Researcher: The target is a peptidase from Campylobacterales.

Target sequence: MKNLSLEYIDIFDDNKTKNLTFSKHLINQKFNENSLFVTIVNGKSMQAVINHKALIVSDLSNKTLEDNGIYLLYYENEMWVKQYDLKNKNFISINPDFSHLVYKENDIKLVAKVLITFTNL

Starting minibinder sequence: MLTKEERKKHAKEVIKAVKILAKKYKEGKINRAEALDIYIDIINSEFLPIKLGKEVIKIFLELLKGGVQ

Structure prediction before any mutation:
């Protein structure tokens, strides 16, 4: 059984390159191991599910939209993490304080599906 | 559905395109926003490669230096 070891850039620690190592069995869905990447969240719009400064592991090869799935999307030259609302075909913020941040499916470029998050307590 | 050979050829084309993009970015010929926009078009406008190399992912991470919001 092998762990995944993925590099990421820690924007909260002088942009140092770090490694996230964890068991691939922690991911509860199918994924393409060679298309995984780790980013750090700079924002509160997905709290308390994905916290500010949390790491997220995403699959660049997964563009399949599923209800309540969490995705990275590209809009207005920025990367956003949002939840897909199949009923309304929108991407929404889980944090109620950010409920005004809603993006129509046709207005964004879908980048990756978020698979797992890691939060320091 | 792509054959094994077609997926392999596509992956090589994606890697080549990303390397050219990275060179232009590092030479200052395009800025970060331009490079990220093109990167996403490359990844989303072709057949999805089965295997992406570490170099392709590393270039993406460099373009995401502000993190994800």
């Amino acid at each position: 059984m092998k762990n995944l070891s993925l590099e990421y850039i820690d924007i909260f620690d002088d942009n140092k390159t770090k490694n996230l190592t964890f068991s691939k069995h922690l991911i509860n869905q199918k994924f393409n191991e060679n298309s995984l990447f780790v980013t750090i969240v700079n924002g509160k719009s997905m709290q308390a599910v994905i916290n500010h400064k949390a790491l997220i592991v995403s699959d660049l090869s997964n563009k399949t939209l599923e209800d309540n799935g969490i995705y990275l999307l590209y809009y207005e030259n920025e990367m956003w993490v949002k939840q897909y609302d199949l009923k309304n075909k929108n991407f929404i913020s889980i944090n109620p304080d950010f409920s005004h941040l809603v993006y129509k499916e046709n207005d964004i470029k879908l980048v990756a599906k978020v698979l797992i998050t890691f939060t320091n307590l | 559905m792509l054959t094994k050979e077609e997926r392999k050829k596509h992956a090589k084309e994606v890697i080549k395109a990303v390397k050219i993009l990275a060179k232009k970015y590092k030479e200052g010929k395009i800025n970060r926003a331009e490079a990220l926009d093109i990167y996403i078009d490359i990844i989303n406008s072709e057949f999805l490669p089965i295997k992406l190399g570490k170099e392709v992912i590393k270039i993406f991470l460099e373009l995401l230096k502000g993190g994800v919001q």

Modeller: All structures and outcomes here are computed rather than measured, with each effect judged by comparing predicted interfaces.

Researcher: The first step changes the binder's Glu62 to Gln. What happens?

Modeller: The predicted effect is neutral, so the parent sequence stays. Either side chain, on helix 3, only grazes the target's Ile9, which suggests that the charge matters little here.

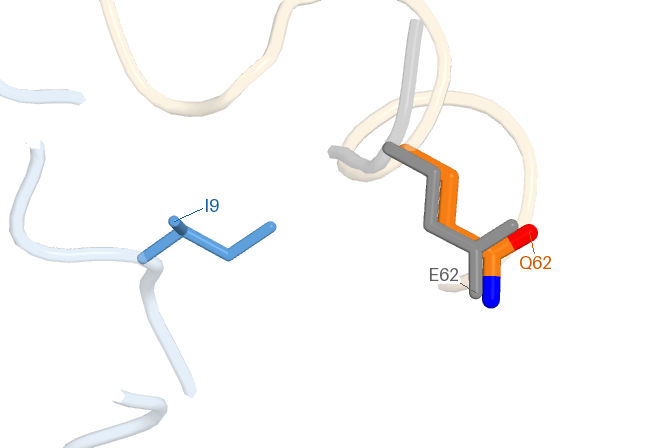
Glu62 to Gln beside the target's Ile9, with the old side chain gray, the new one orange and target residues blue. Here and below, any dashes link polar atoms that lie close in one sampled model; the text follows the consensus of the predictions, so the two can differ.

Researcher: What about Asp37 to Ser, in the binder's helix 2?

Modeller: The predicted effect is positive, and this becomes the parent sequence. Serine still rests against the target's Tyr74, and replaces a salt bridge to its Lys109 with a hydrogen bond. The binder's Ala33 gains a backbone hydrogen bond to Tyr74, though its Ile57 leaves the target's Phe37. The smaller side chain may let the helix settle differently against the tyrosine.

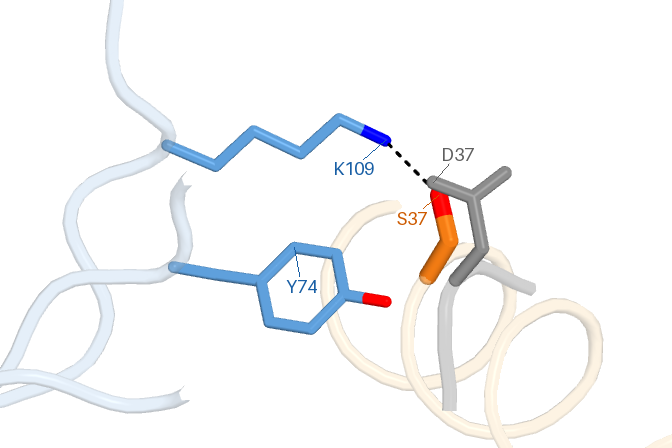
Asp37 to Ser, with the target's Tyr74 and Lys109.

Researcher: And the binder's Asp41 to Lys together with Gln69 to Lys?

Modeller: The pair has a negative predicted effect and is dropped. In the tail, Lys69 turns a hydrogen bond with the target's Glu78 into a salt bridge. On helix 2, however, Lys41 forfeits the salt bridge to the target's Lys109, and the binder's Ser37 loses its bond to that lysine too. Putting a positive charge near Lys109 is the likelier culprit, though the substitutions are not separated.

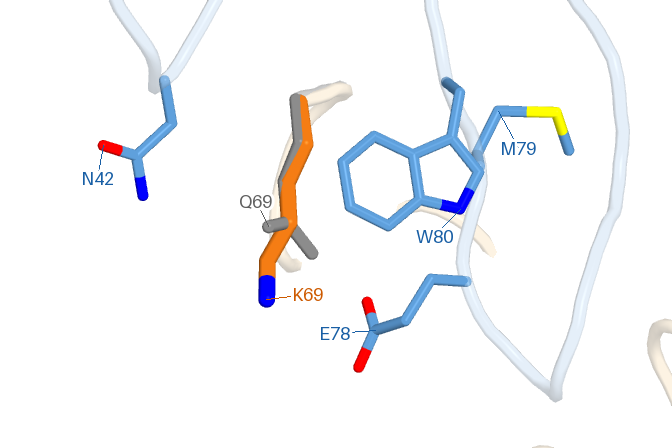
Gln69 to Lys, with the target's Asn42, Glu78, Met79 and Trp80.

Researcher: Suppose the binder's tail takes Val68 to Ile and Gln69 to Arg.

Modeller: Here the predicted effect is positive, and both enter the parent sequence. Valine sits among the target's Thr39, Leu72, Met79, Trp80 and Val81. Isoleucine keeps these neighbours and the backbone hydrogen bonds to the target's Ile40 and Asn42, while also packing against its Ile40 and Ile56. Arg69 lies along the target's Glu78 and Trp80. Better filling of a hydrophobic pocket is plausible, but either substitution could contribute.

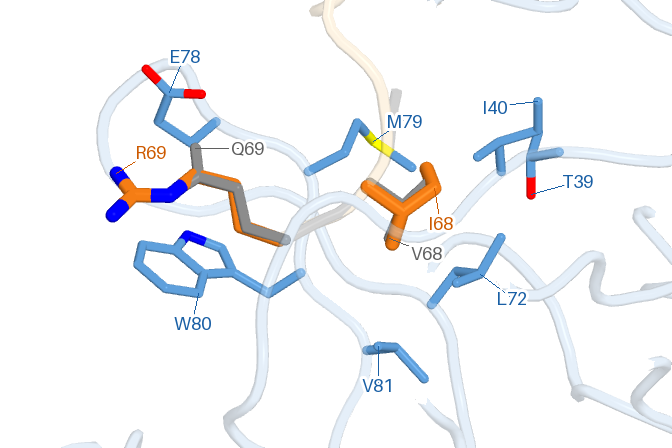
Val68 to Ile and Gln69 to Arg, with the target's Thr39, Ile40, Leu72, Glu78, Met79, Trp80 and Val81.

Researcher: How does the binder fare with Ser37 to Gln and Arg69 to Ser?

Modeller: The predicted effect is strongly negative, so neither is kept. Gln37 touches the target's Tyr74 and Lys109 but lacks serine's hydrogen bond. Ser69 retains backbone bonding, yet no longer reaches the target's Glu78, and the binder's Ile68 slips from the target's Ile40 and Ile56. A long side chain at 69 may help seat its neighbour.

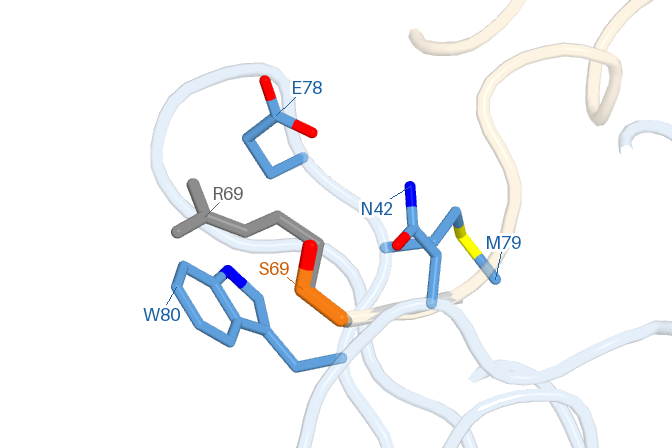
Arg69 to Ser, with the target's Asn42, Glu78, Met79 and Trp80.

Researcher: This step combines the binder's Ser37 to Asp, Ile40 to Met and Phe47 to Asp.

Modeller: Their predicted effect is negative, leaving the parent sequence unchanged. Asp37 hydrogen-bonds to the target's Tyr74 instead of Lys109. Met40 keeps the target's Tyr74 and Val111 but also leaves Lys109, and the binder's Asn44 loses its bond to the target's Lys63. Loop position 47 has no lasting target contact either way. Helix 2 seems to shift, but no single substitution can be blamed.

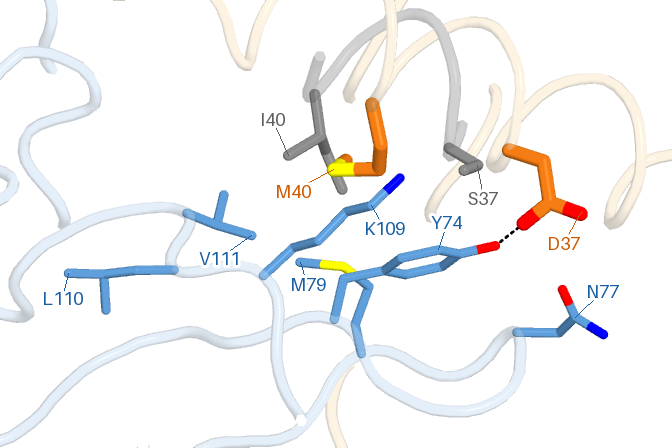
Ile40 to Met and Ser37 to Asp, with the target's Tyr74, Asn77, Met79, Lys109, Leu110 and Val111.

Researcher: What follows from Phe60 to Ile, Leu61 to Tyr and Ile68 to Asn in the binder?

Modeller: A large negative predicted effect, and the set is discarded. The binder can no longer be placed reliably, so there are no new contacts to read. In the parent sequence, Phe60 and Leu61 on helix 3 cover the target's Phe37, and Ile68 fills its pocket. Reshaping that patch while putting a polar amide in the pocket probably disrupts too much hydrophobic packing.

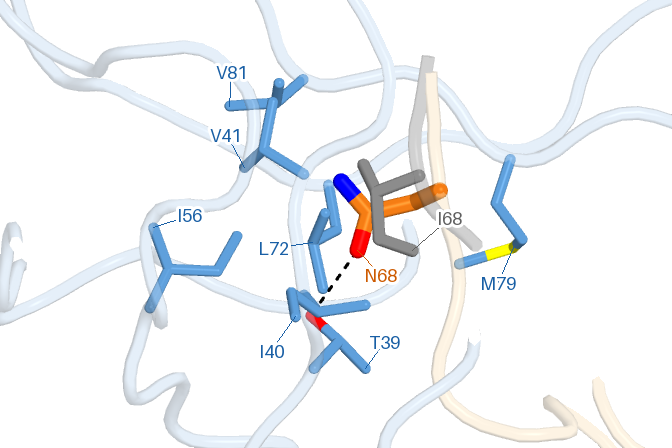
Ile68 to Asn, with the target's Thr39, Ile40, Val41, Ile56, Leu72, Met79 and Val81.

Researcher: What if helix 2 of the binder takes Leu36 to Ala?

Modeller: The predicted effect is negligible, and leucine stays. Alanine still touches the target's Tyr74 while giving up Met79, so the extra reach of leucine appears dispensable.

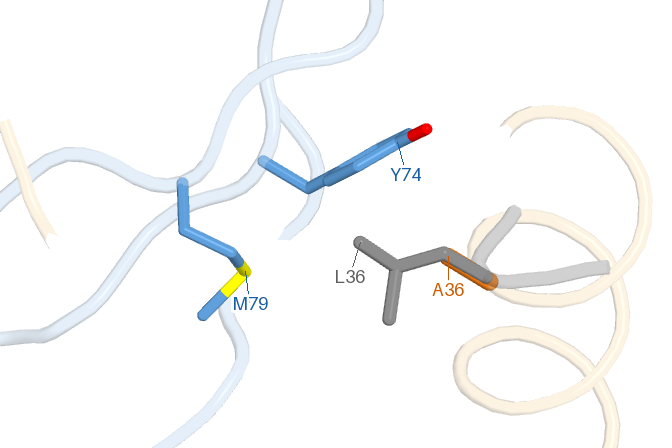
Leu36 to Ala, with the target's Tyr74 and Met79.

Researcher: Take the binder's Ala33 to Asp, Ser37 to Asp and Gly53 to Lys.

Modeller: Together they have a positive predicted effect and form the new parent sequence. Asp33 makes a backbone hydrogen bond with the target's Asn77, where alanine made one with Tyr74. Asp37 leaves the target's Lys109 and hydrogen-bonds to both Tyr74 and Asn77. On helix 3, Lys53 only brushes the target's Leu60, but the binder's Ile50 and Lys54 now reach the target's Ser35.

Replacing Asp37 helped earlier, so its value seems to depend on its surroundings. The polar network around Asn77 may explain the gain, which belongs to the whole set.

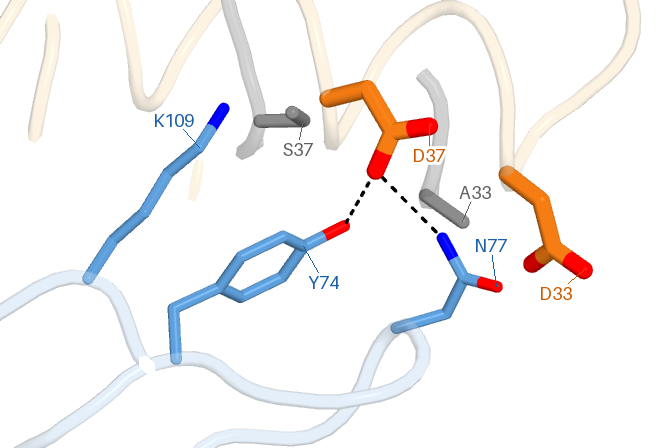
Ser37 to Asp and Ala33 to Asp, with the target's Tyr74, Asn77 and Lys109.

Researcher: And the binder's Arg69 to Glu on its own?

Modeller: Strongly negative is the predicted effect, so arginine remains. In this parent sequence it forms a salt bridge with the target's Glu78. Glutamate preserves the backbone bonds to the target's Met79 and Val81 and the packing on Trp80, but brings two negative charges together. Repulsion in place of attraction is the likely cause.

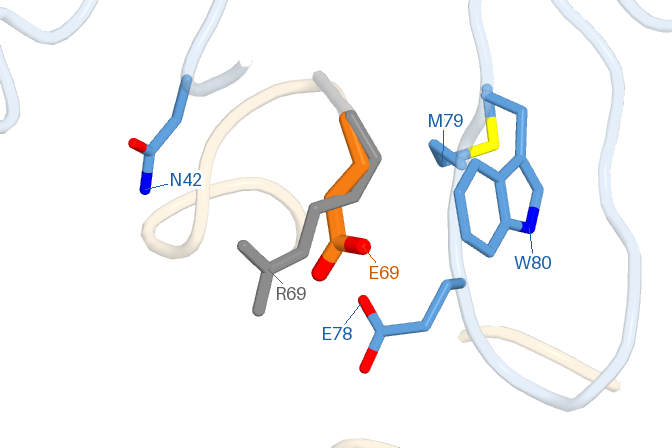
Arg69 to Glu, with the target's Asn42, Glu78, Met79 and Trp80.

Researcher: What does Ile40 to Leu do in the binder's helix 2?

Modeller: It has a large negative predicted effect and is not adopted. Leucine still meets the target's Tyr74 and Val111 and even adds Lys109, while the binder's Asp37 loses a backbone hydrogen bond to Tyr74. Isoleucine's branching may fit better, but the contacts do not account for so large a drop.

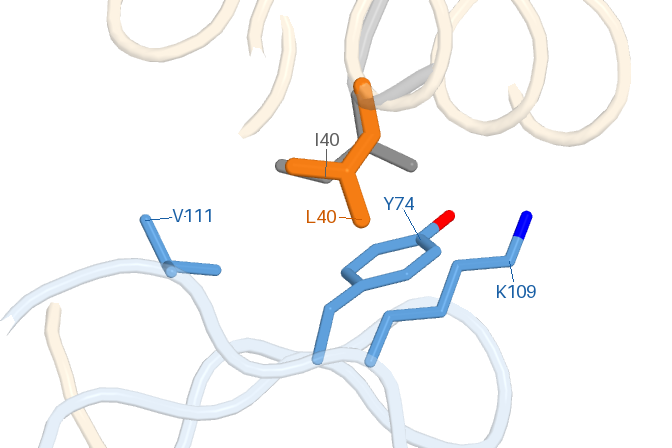
Ile40 to Leu, with the target's Tyr74, Lys109 and Val111.

Researcher: How about the binder's Glu62 to Asp?

Modeller: The predicted effect is essentially nil, and Glu62 stays. Glutamate now rests on the target's Ile9, which the shorter aspartate scarcely reaches. As with glutamine, little seems to depend on this side chain.

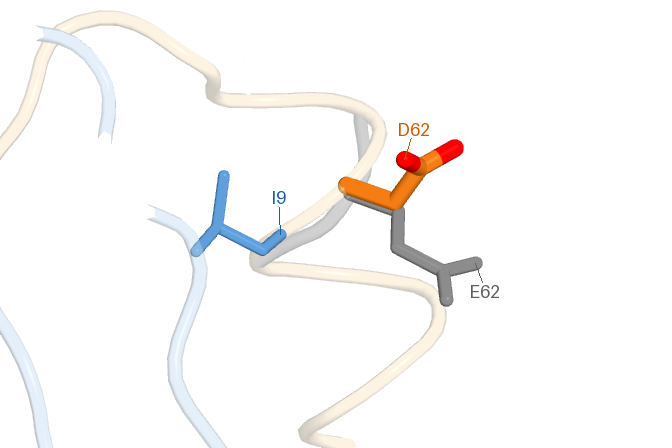
Glu62 to Asp, with the target's Ile9.

Researcher: Consider Phe60 to Leu, Ile68 to Val and Arg69 to Gln in the binder.

Modeller: This step's predicted effect is negative, so the parent sequence stands. Phe60 now packs against the target's Tyr74 and Met79, whereas leucine only skims Met79. Val68 loses side-chain contact with the target's Ile40, Val41 and Ile56, and Gln69 offers Glu78 a hydrogen bond instead of a salt bridge. Each smaller side chain gives something up, but their shares are unknown.

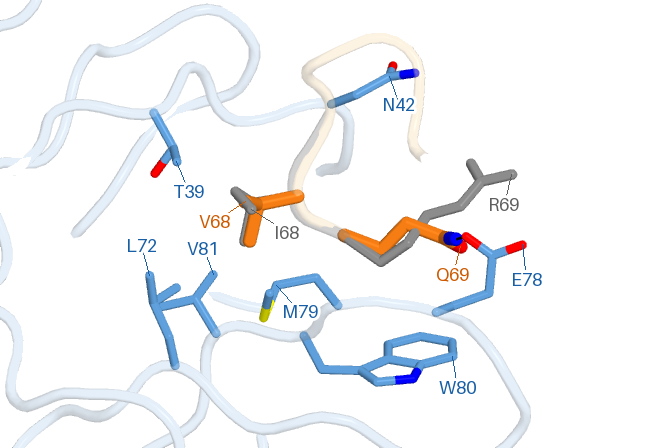
Ile68 to Val and Arg69 to Gln, with the target's Thr39, Asn42, Leu72, Glu78, Met79, Trp80 and Val81.

Researcher: What comes of the binder's Phe60 to Lys with Leu61 to Asn?

Modeller: The predicted effect is severely negative, and both are rejected. No dependable placement of the binder emerges. Phe60 had covered the target's Tyr74 and Met79, and Leu61 its Phe37 and Thr39. Charged and polar groups are presumably costly to bury on this largely nonpolar surface, even with Ile68 retained.

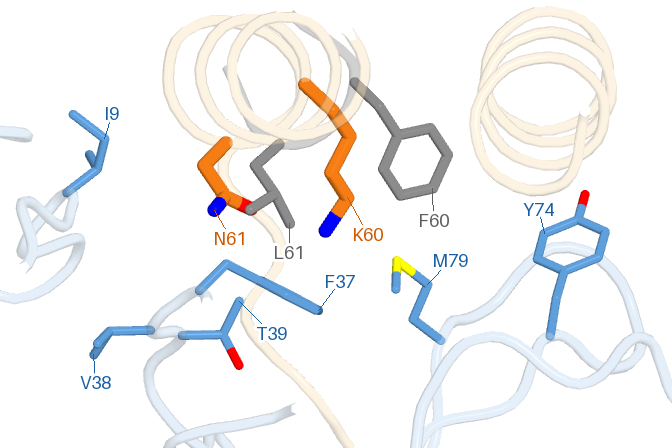
Leu61 to Asn and Phe60 to Lys, with the target's Ile9, Phe37, Val38, Thr39, Tyr74 and Met79.

Researcher: And the binder's Phe60 to Tyr alone?

Modeller: That also gives a negative predicted effect, so phenylalanine is kept. Tyrosine meets the same target residues, Tyr74 and Met79, while the binder's Lys54 loses its packing on the target's Ser35. The added hydroxyl finds no hydrogen-bond partner on the target and may be awkward to bury, though the contacts leave the cause open.

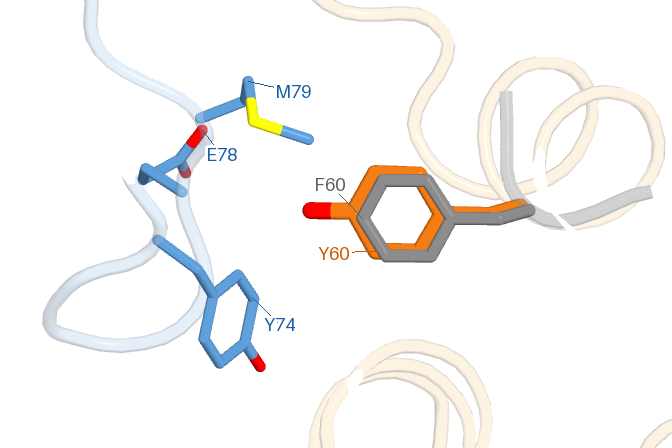
Phe60 to Tyr, with the target's Tyr74, Glu78 and Met79.

Researcher: What about Asn44 to His, Lys58 to Arg and Ile68 to Phe in the binder?

Modeller: The combination is dropped, as its predicted effect is strongly negative. His44, on helix 2, still bonds to the target's Lys63 and Leu110 and adds Val111. Arg58, on helix 3, loses lysine's salt bridge to the target's Glu7. Phe68 no longer packs on the target's Ile40, Val41 or Ile56, and the binder's Asp33 and Asp37 lose their bonds to Asn77. Bulkier residues may displace the binder, but none is tested separately.

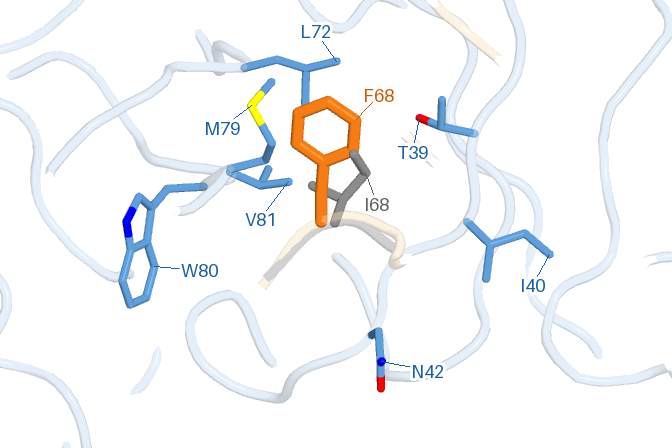
Ile68 to Phe, with the target's Thr39, Ile40, Asn42, Leu72, Met79, Trp80 and Val81.

Researcher: How does the binder's Ile68 to Leu compare?

Modeller: Its predicted effect is negative, and isoleucine stays. Leucine keeps the backbone bonds and still reaches the target's Ile56, but stops packing against its Ile40, Val41 and Trp80. The binder's Lys58 also loses its salt bridge to the target's Glu7. Since the two side chains are the same size, the pocket appears to select for shape.

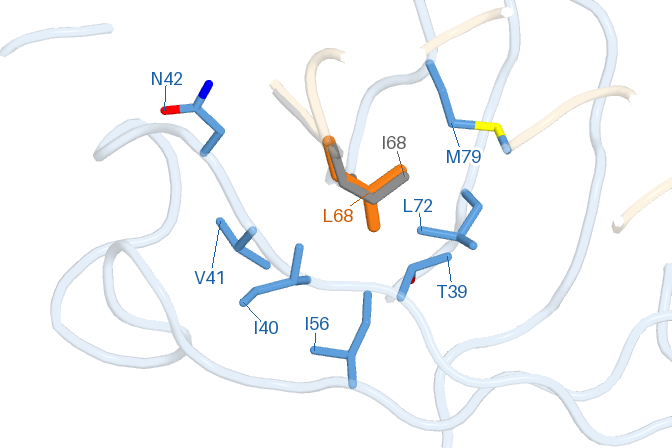
Ile68 to Leu, with the target's Thr39, Ile40, Val41, Asn42, Ile56, Leu72 and Met79.

Researcher: Which design is best overall?

Modeller: The one carrying Ala33 to Asp, Gly53 to Lys, Val68 to Ile and Gln69 to Arg, with position 37 back at aspartate. It is predicted to be far better than the start, with a confidently modelled interface.

Final sequence: MLTKEERKKHAKEVIKAVKILAKKYKEGKINRDEALDIYIDIINSEFLPIKLKKEVIKIFLELLKGGIR

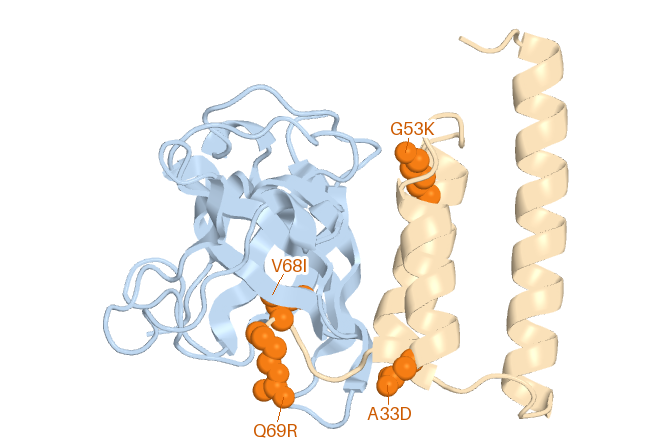
The whole final complex, with the target pale blue, the binder pale orange and side chains that differ from the start as orange spheres.

Researcher: What does this target want from a binder?

Modeller: The predictions favor a tail that pairs its backbone with the target's Ile40, Asn42, Met79 and Val81. Binder position 68 does best with isoleucine, filling the pocket around the target's Ile56 and Leu72, and position 69 with arginine facing the target's Glu78.

On helix 3, they favor Phe60 and Leu61 over the target's Tyr74, Met79 and Phe37. On helix 2, they favor Ile40 against the target's Tyr74 and Val111, flanked by polar residues. The best design has Asp33 and Asp37 at the target's Asn77, Asp41 at its Lys109 and Asn44 at its Lys63, though support for these comes from combined substitutions. Binder positions 36 and 62 tolerate the changes tried.

The predictions argue against an acid at binder position 69, polar replacements at 60 and 61, and probably a positive charge at 41. Even conservative swaps deserve caution, since leucine at 40 or 68 and tyrosine at 60 each weaken the modelled interface.